The target was a CpXC domain-containing protein from Chloroflexota.

Target sequence: MIRVTCFRCRRRFELDPVWVGVELQRQRSRGKSPRHFQAHCPACRAINKISVDEMRKDLEAVSEAIAAALAQQEGAEPAPDSPQPSTAS

Starting antibody Fv, numbered sequentially along each chain: VH: QVQLVESGGGVVQPGRSLRLSCAASGFTISNYEMHWVRQAPGKGLEWVAVMSSIEDNTDYVDSVKGRFTISRDNSKNTLYLQMNRLRAEDTAVYYCARSKWAGKFIFSSGYPYSMDVWGQGTTVTVSS VL: DIQMTQSPSSLSASVGDRVTITCRASQGDDNTLGWYQQKPGKAPKRLIYAADRLASGVPSRFSGSGSGTEFTLTISSVQPEDFVTYYCLQLSDGTYTFGGGTKVEIK

Computed backbone of the complex, before any changes:
């Protein structure tokens, strides 16, 4: 789990690295390559920016689970050239 | 069947108080972010307040801070908006809405933050 | 403070036209960007969530696009029931902000 301390309310919360990896891939499929991942604090909803580079080891540790989660989305959704944007895999 | 029903609107004089209720059915409100959104006559939508599902954290649009209080009663599955020191500019239809977000709990599926279920609204008129 | 600029404030179209509505935000968060339709006297209805995902039961002629600070709602072929008002919404930094709205009128 990726640990975050909210900059506004100081609540400690955790991000699932599989979910983060899937969301980063969704952003990449839209042509984005952000240096920071934005996560809203679950208590106060403040935007917290977490360096993608600082999460690299956590993401690498679950890379197979990320790939599996992306494959499940592909099996349930239309091909990438459909009218509705989808997560690339 | 998921439903939100607002009540408690009416005509009140400036400076008075009013409490709106939003009864939920088909889901447990403590598992969602709950919102109040208003719409003045002939105007656009304005977000008013939110209550978090976590530790009942709240926030408000600046124009109502210190005057309005969002709260809930989980035993009645009901959200409230206490509106004090009402002003003419608070005149609006008030909607209750819910949203869900998938912060640290990816197993709470769906995308967060935008309201997916709305009530039909209750009208508050502040006039002398 | 977070600001949402929705444009145009109104537009005229004929049945079958392609309609494009834009929202610009001072801060971007694609996951919280939603598009709503509101018919007169009714509560808003969510059309698009997370910038580009179609809500359940919404016709496929509606689509969302954009990222960062600029987002677009497109109606590929406007139908008679689509001549109503549209709003964008974003959660940014703890609070929610609606765009000013766009009224789509029949030409």

Every structure and binding outcome here came from computational prediction rather than measurement.

## Round 1: VH F107A

VH F107A was predicted to strengthen binding. The phenylalanine, in CDR-H3, had no stable partner, whereas the alanine formed a backbone-to-backbone hydrogen bond with target E14. The binder moved, bringing VH I54 against target R11 and drawing VH W101 away from target C41 and P42. Because the new bond involved no side chain, removing the ring may have helped by letting the loop settle differently. The edit was carried into the parent sequence, the best design so far.

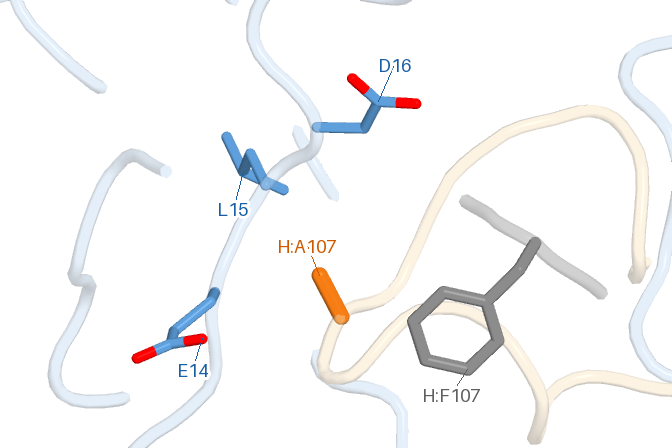
VH F107A with target E14, L15 and D16, showing the old side chain in gray, the new one in orange and target residues in blue. Here and below, any dashes link polar atoms that lie close in one sampled model; the discussion ignores those that don't recur across predictions.

## Round 2: VH I54V, VH E55D, VL N31Y

The likely effect of VH I54V, VH E55D and VL N31Y was stronger predicted binding. In CDR-H2, VH V54 preserved the contacts with target R11, P42 and A43, and VH D55 preserved the salt bridge to target R11. In CDR-L1, VL N31 had rested against target E23; the tyrosine instead lay against target W19 and H40 and hydrogen-bonded to the backbone of target Q38, in an altered pose. An aromatic ring plausibly suited those aromatic neighbors, although no edit was tested alone. All three were retained.

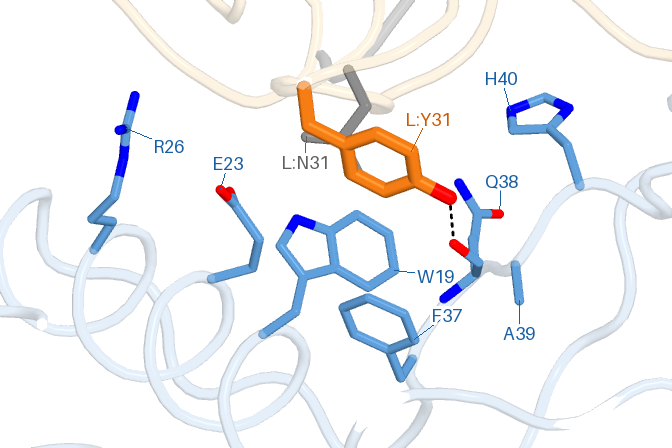
VL N31Y with target W19, E23, Q38 and H40.

## Round 3: VL L91I

For VL L91I, the prediction was worse binding than with the parent sequence. Both isomers contacted target H40 and R45 from CDR-L3. Nearby, however, VL D93 lost its hydrogen bond and packing with target I47, and VL G94 lost its main-chain pairing with target R45. Isoleucine branches closer to the backbone and may have distorted the loop. The edit was discarded.

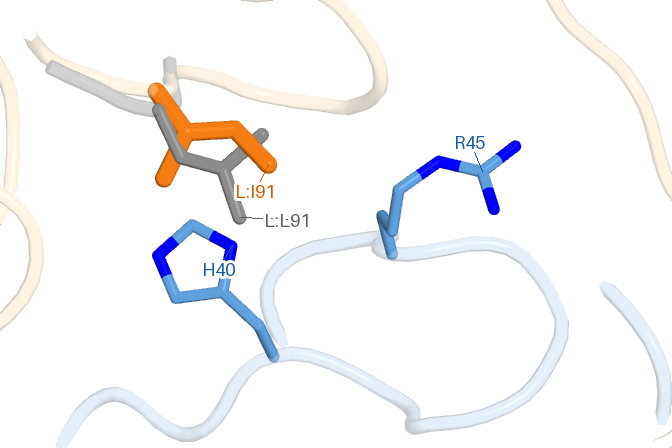
VL L91I with target H40 and R45.

## Round 4: VL D29T

The VL D29T variant was expected to bind more tightly than the parent sequence. Threonine at this CDR-L1 position kept the aspartate's hydrogen bond and packing with target H40 and also reached target Q38, although VL D93 ceased to pack against target I47. A small, neutral side chain offering both a hydroxyl and a methyl group probably fitted the site better. The edit was carried forward.

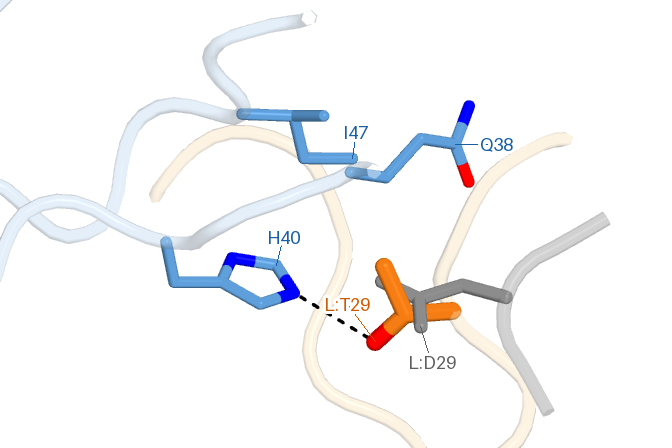
VL D29T with target Q38, H40 and I47.

## Round 5: VH D55E, VH A107S, VL T29D

Together, VH D55E, VH A107S and VL T29D greatly weakened predicted binding. VH E55 still paired with target R11, and VH S107, like the alanine by this stage, only grazed target D16 and W19. VL D29 hydrogen-bonded to target Q38 and H40 but lacked the threonine's packing against the histidine, while VL Y49 gained a hydrogen bond to the backbone of target A76. Reversing round 4 may have contributed, but the contacts did not explain so large a decline. None of the edits was kept.

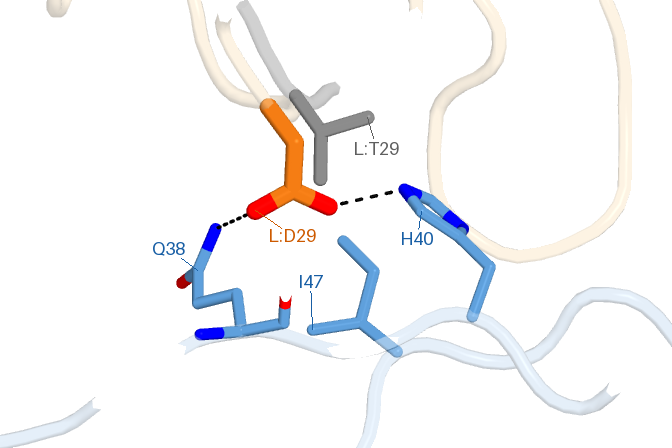
VL T29D with target Q38, H40 and I47.

## Round 6: VL T29K, VL Y49D, VL R53W

The modelled effect of VL T29K, VL Y49D and VL R53W was much weaker binding. VL K29 engaged target Q38 and I47 but abandoned target H40. Framework residue VL Y49 had rested against target E77, whereas the aspartate, possibly repelled by that glutamate, found no lasting partner. In CDR-L2, VL W53 met target Q73 in place of R26. The binder reoriented, and VH F105 reached target W19. The cost could not be assigned to one edit, and all were dropped.

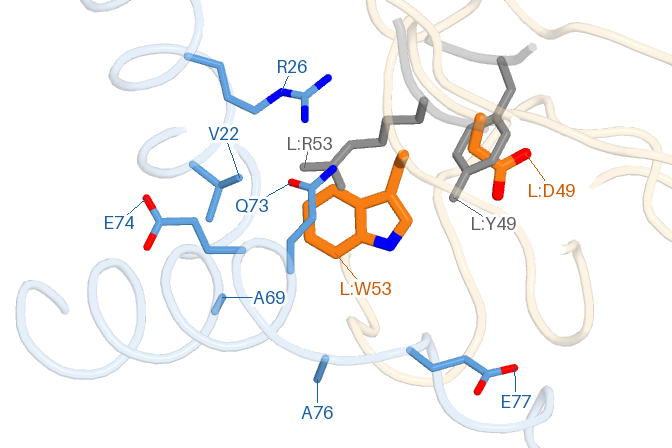
VL R53W and VL Y49D with target R26, Q73 and E77.

## Round 7: VL D30E

For VL D30E, the prediction was essentially no difference in binding. The longer CDR-L1 side chain kept the salt bridge to target R30 and added one to target K32, but also approached the negative charge of target E23. Attraction and repulsion may have cancelled. Added packing of VH D55 against target R11 and A43 brought no evident net benefit, and the parent sequence stood.

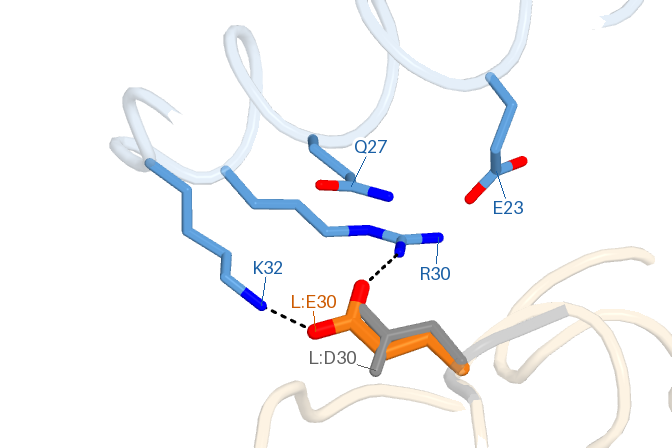
VL D30E with target E23, Q27, R30 and K32.

## Round 8: VH S108H

The VH S108H variant was expected to bind about as tightly as the parent sequence. The CDR-H3 serine had only brushed target D16 and W19, while the histidine hydrogen-bonded to target D16. Such a bond competes with water and may have gained little overall. The edit was not adopted.

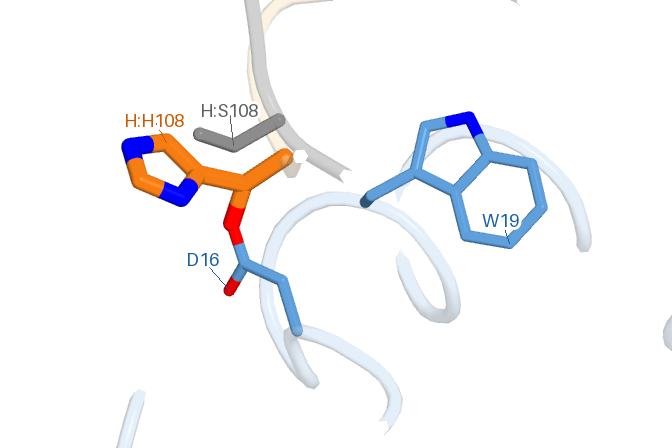
VH S108H with target D16 and W19.

## Round 9: VL D52L

VL D52L was predicted to weaken binding. The CDR-L2 aspartate had formed salt bridges with target R26 and R30; leucine made only marginal contact with the former. Target R26 also lost its hydrogen bond to the VL A50 backbone and its packing with VL R53. The negative charge thus appeared to hold this basic helix face against the loop. The aspartate was kept.

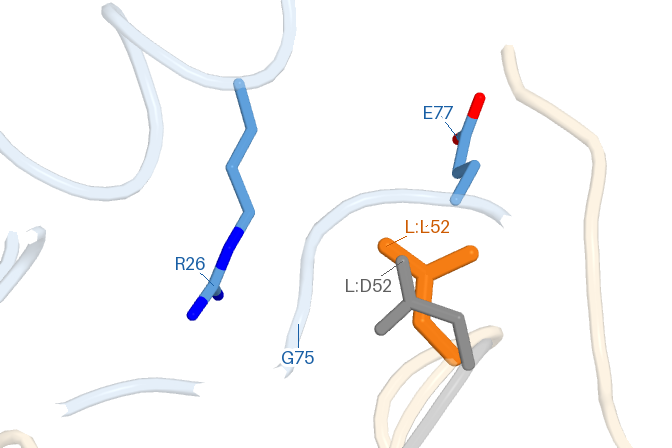
VL D52L with target R26, G75 and E77.

## Round 10: VL D93E

The computed effect of VL D93E was binding neither appreciably stronger nor weaker. The CDR-L3 aspartate had made a salt bridge to target R8 and a hydrogen bond to the backbone of target I47. Glutamate gave up both and leaned against target I47 instead, suggesting that those bonds were replaceable. The parent sequence was unchanged.

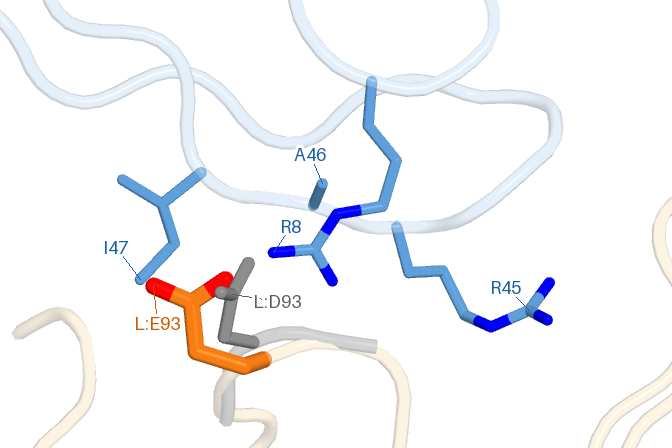
VL D93E with target R8, R45, A46 and I47.

## Round 11: VH A102L

For VH A102L, the computed call was no real difference. The CDR-H3 alanine had skimmed target P42, and the leucine made no persistent contact, although VH D55 gained packing against target R11. The position seemed to lie at the margin of the interface. The edit was set aside.

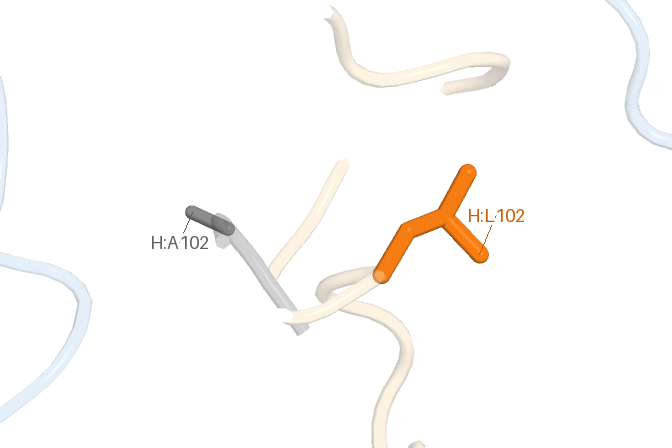
VH A102L, with no target residue near enough to be drawn.

## Round 12: VH A102V

The VH A102V variant was expected to bind roughly as well as the parent sequence. Valine sat against target P42, which alanine had scarcely reached, but this small hydrophobic contact apparently added little. Alanine remained in place.

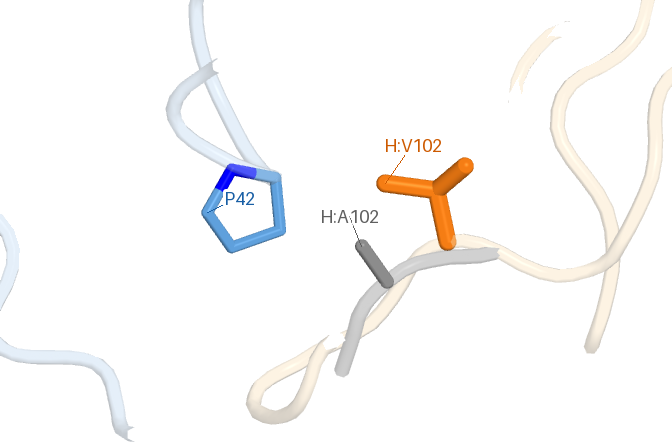
VH A102V with target P42.

## Round 13: VH Y113N, VL Y49M, VL L91N

Combined, VH Y113N, VL Y49M and VL L91N sharply weakened modelled binding. VH Y113, in CDR-H3, and VL L91 had both pressed against target H40, and neither asparagine did so. VL N91 only grazed target R45 and I47, and VL M49 kept little of the tyrosine's contact with target E77. The pose changed, and VH S52 gained a hydrogen bond to target R45. Loss of the large side chains around target H40 was a plausible cause, though it was not isolated. The set was rejected.

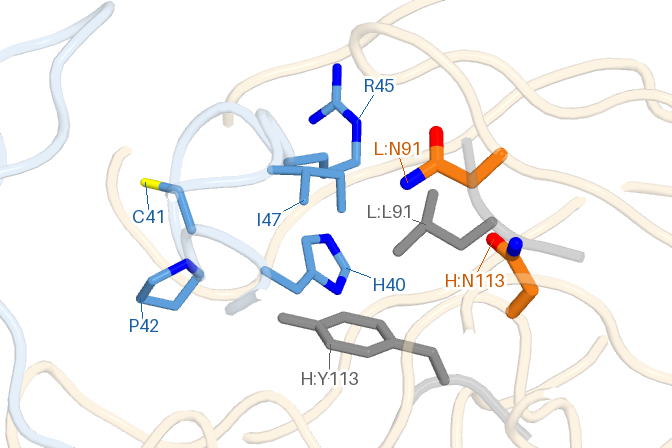
VL L91N and VH Y113N with target H40, P42, R45 and I47.

## Round 14: VL T32Y

The predicted effect of VL T32Y was far weaker binding. The CDR-L1 threonine had been in slight contact with target H40. Tyrosine packed against that histidine, but VH Y113 no longer did. The bulky ring probably crowded an already occupied site and displaced an existing partner. The edit was discarded.

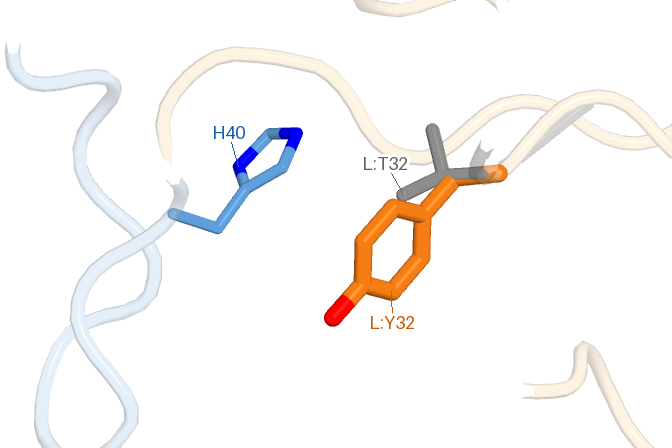
VL T32Y with target H40.

## Round 15: VL D93I

For VL D93I, the prediction was worse binding. Isoleucine lost the aspartate's bonds to target R8 and I47 and merely skimmed the arginine. As the binder moved, VL T29 left target Q38 and VL G94 lost its main-chain pairing with target R45. Since glutamate had surrendered the same direct bonds without penalty, the likelier cause was disturbance of the loop by a branched, nonpolar residue. The edit was not kept.

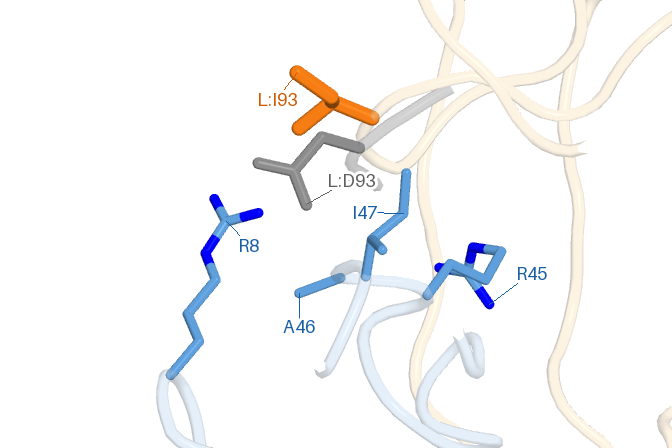
VL D93I with target R8, R45, A46 and I47.

## Round 16: VH A107L

The VH A107L variant was expected to bind about as tightly as the parent sequence. Glancing contacts with target D16 and W19 gave way to an equally faint one with target A69. This tolerance suggested that the gain in round 1 came from removing phenylalanine rather than from a particular need for alanine. The parent sequence stood.

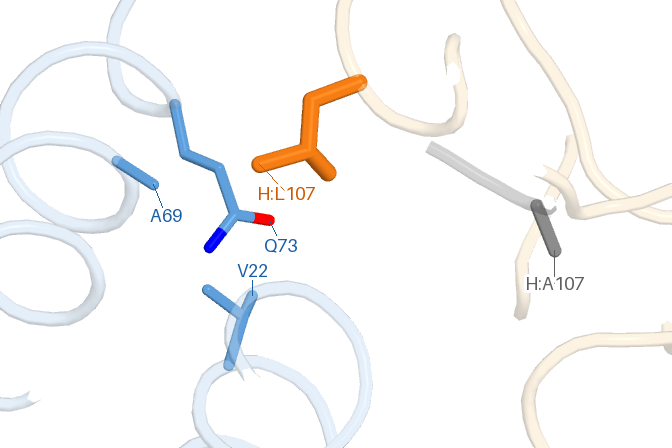
VH A107L with target V22, A69 and Q73.

## Round 17: VH V54I, VH Y111L, VL T32I

VH V54I, VH Y111L and VL T32I were predicted to weaken binding greatly. VH I54 matched the valine's contacts with target R11, P42 and A43. In CDR-H3, VH L111 settled against target W19, on a helix the tyrosine had only brushed. VL I32 pressed more closely on target H40 than threonine had. In the altered pose, VL Y96 reached target R45, but VL T29 lost its packing with target Q38, and both VL T29 and VL Y31 lost hydrogen bonds to target H40. Crowding at VL position 32 would agree with round 14, although the other edits could have contributed. None was retained.

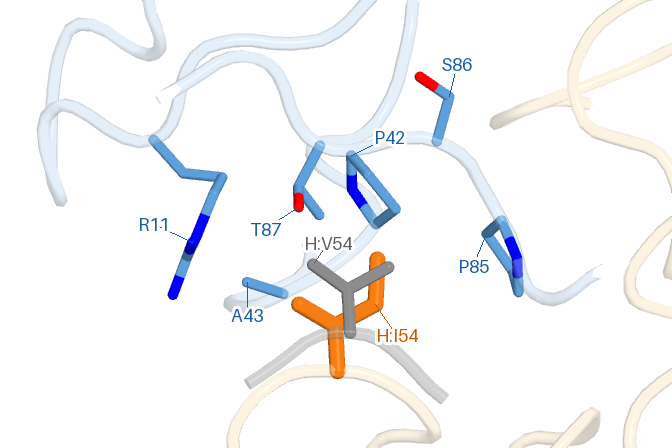
VH V54I with target R11, P42 and A43.

## Final design and target preferences

The best design came from round 4 and carried VH I54V, VH E55D, VH F107A, VL D29T and VL N31Y. Its predicted binding was far better than that of the starting Fv, with moderate confidence in the modelled interface.

Final sequence: VH: QVQLVESGGGVVQPGRSLRLSCAASGFTISNYEMHWVRQAPGKGLEWVAVMSSVDDNTDYVDSVKGRFTISRDNSKNTLYLQMNRLRAEDTAVYYCARSKWAGKFIASSGYPYSMDVWGQGTTVTVSS VL: DIQMTQSPSSLSASVGDRVTITCRASQGTDYTLGWYQQKPGKAPKRLIYAADRLASGVPSRFSGSGSGTEFTLTISSVQPEDFVTYYCLQLSDGTYTFGGGTKVEIK

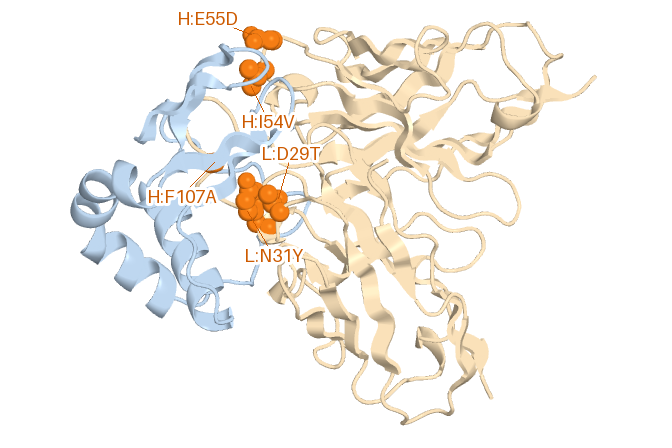
The final complex, with the target in pale blue, the binder in pale orange and side chains that differ from the start as orange spheres.

The predictions favored a binder that surrounded target H40 without crowding it: threonine at VL 29, tyrosines at VL 31 and VH 113, leucine at VL 91 and a small residue at VL 32. Support for the tyrosines was indirect, as neither was edited alone. They also favored an acidic residue at VL 52, facing target R26 and R30, and either aspartate or glutamate at VL 93, with the VL G94 backbone paired to target R45. In CDR-H2, an aliphatic residue at VH 54 and an acid at VH 55 consistently met target R11, although only conservative edits were tried there.

The predictions disfavored phenylalanine at VH 107, bulk at VL 32, isoleucine at VL 91 or VL 93, and a nonpolar replacement for the acid at VL 52. Extra contacts from VH 102, VH 108 and VL 30 made little difference; what appeared to count was preserving the arrangement around target H40, R45 and R26.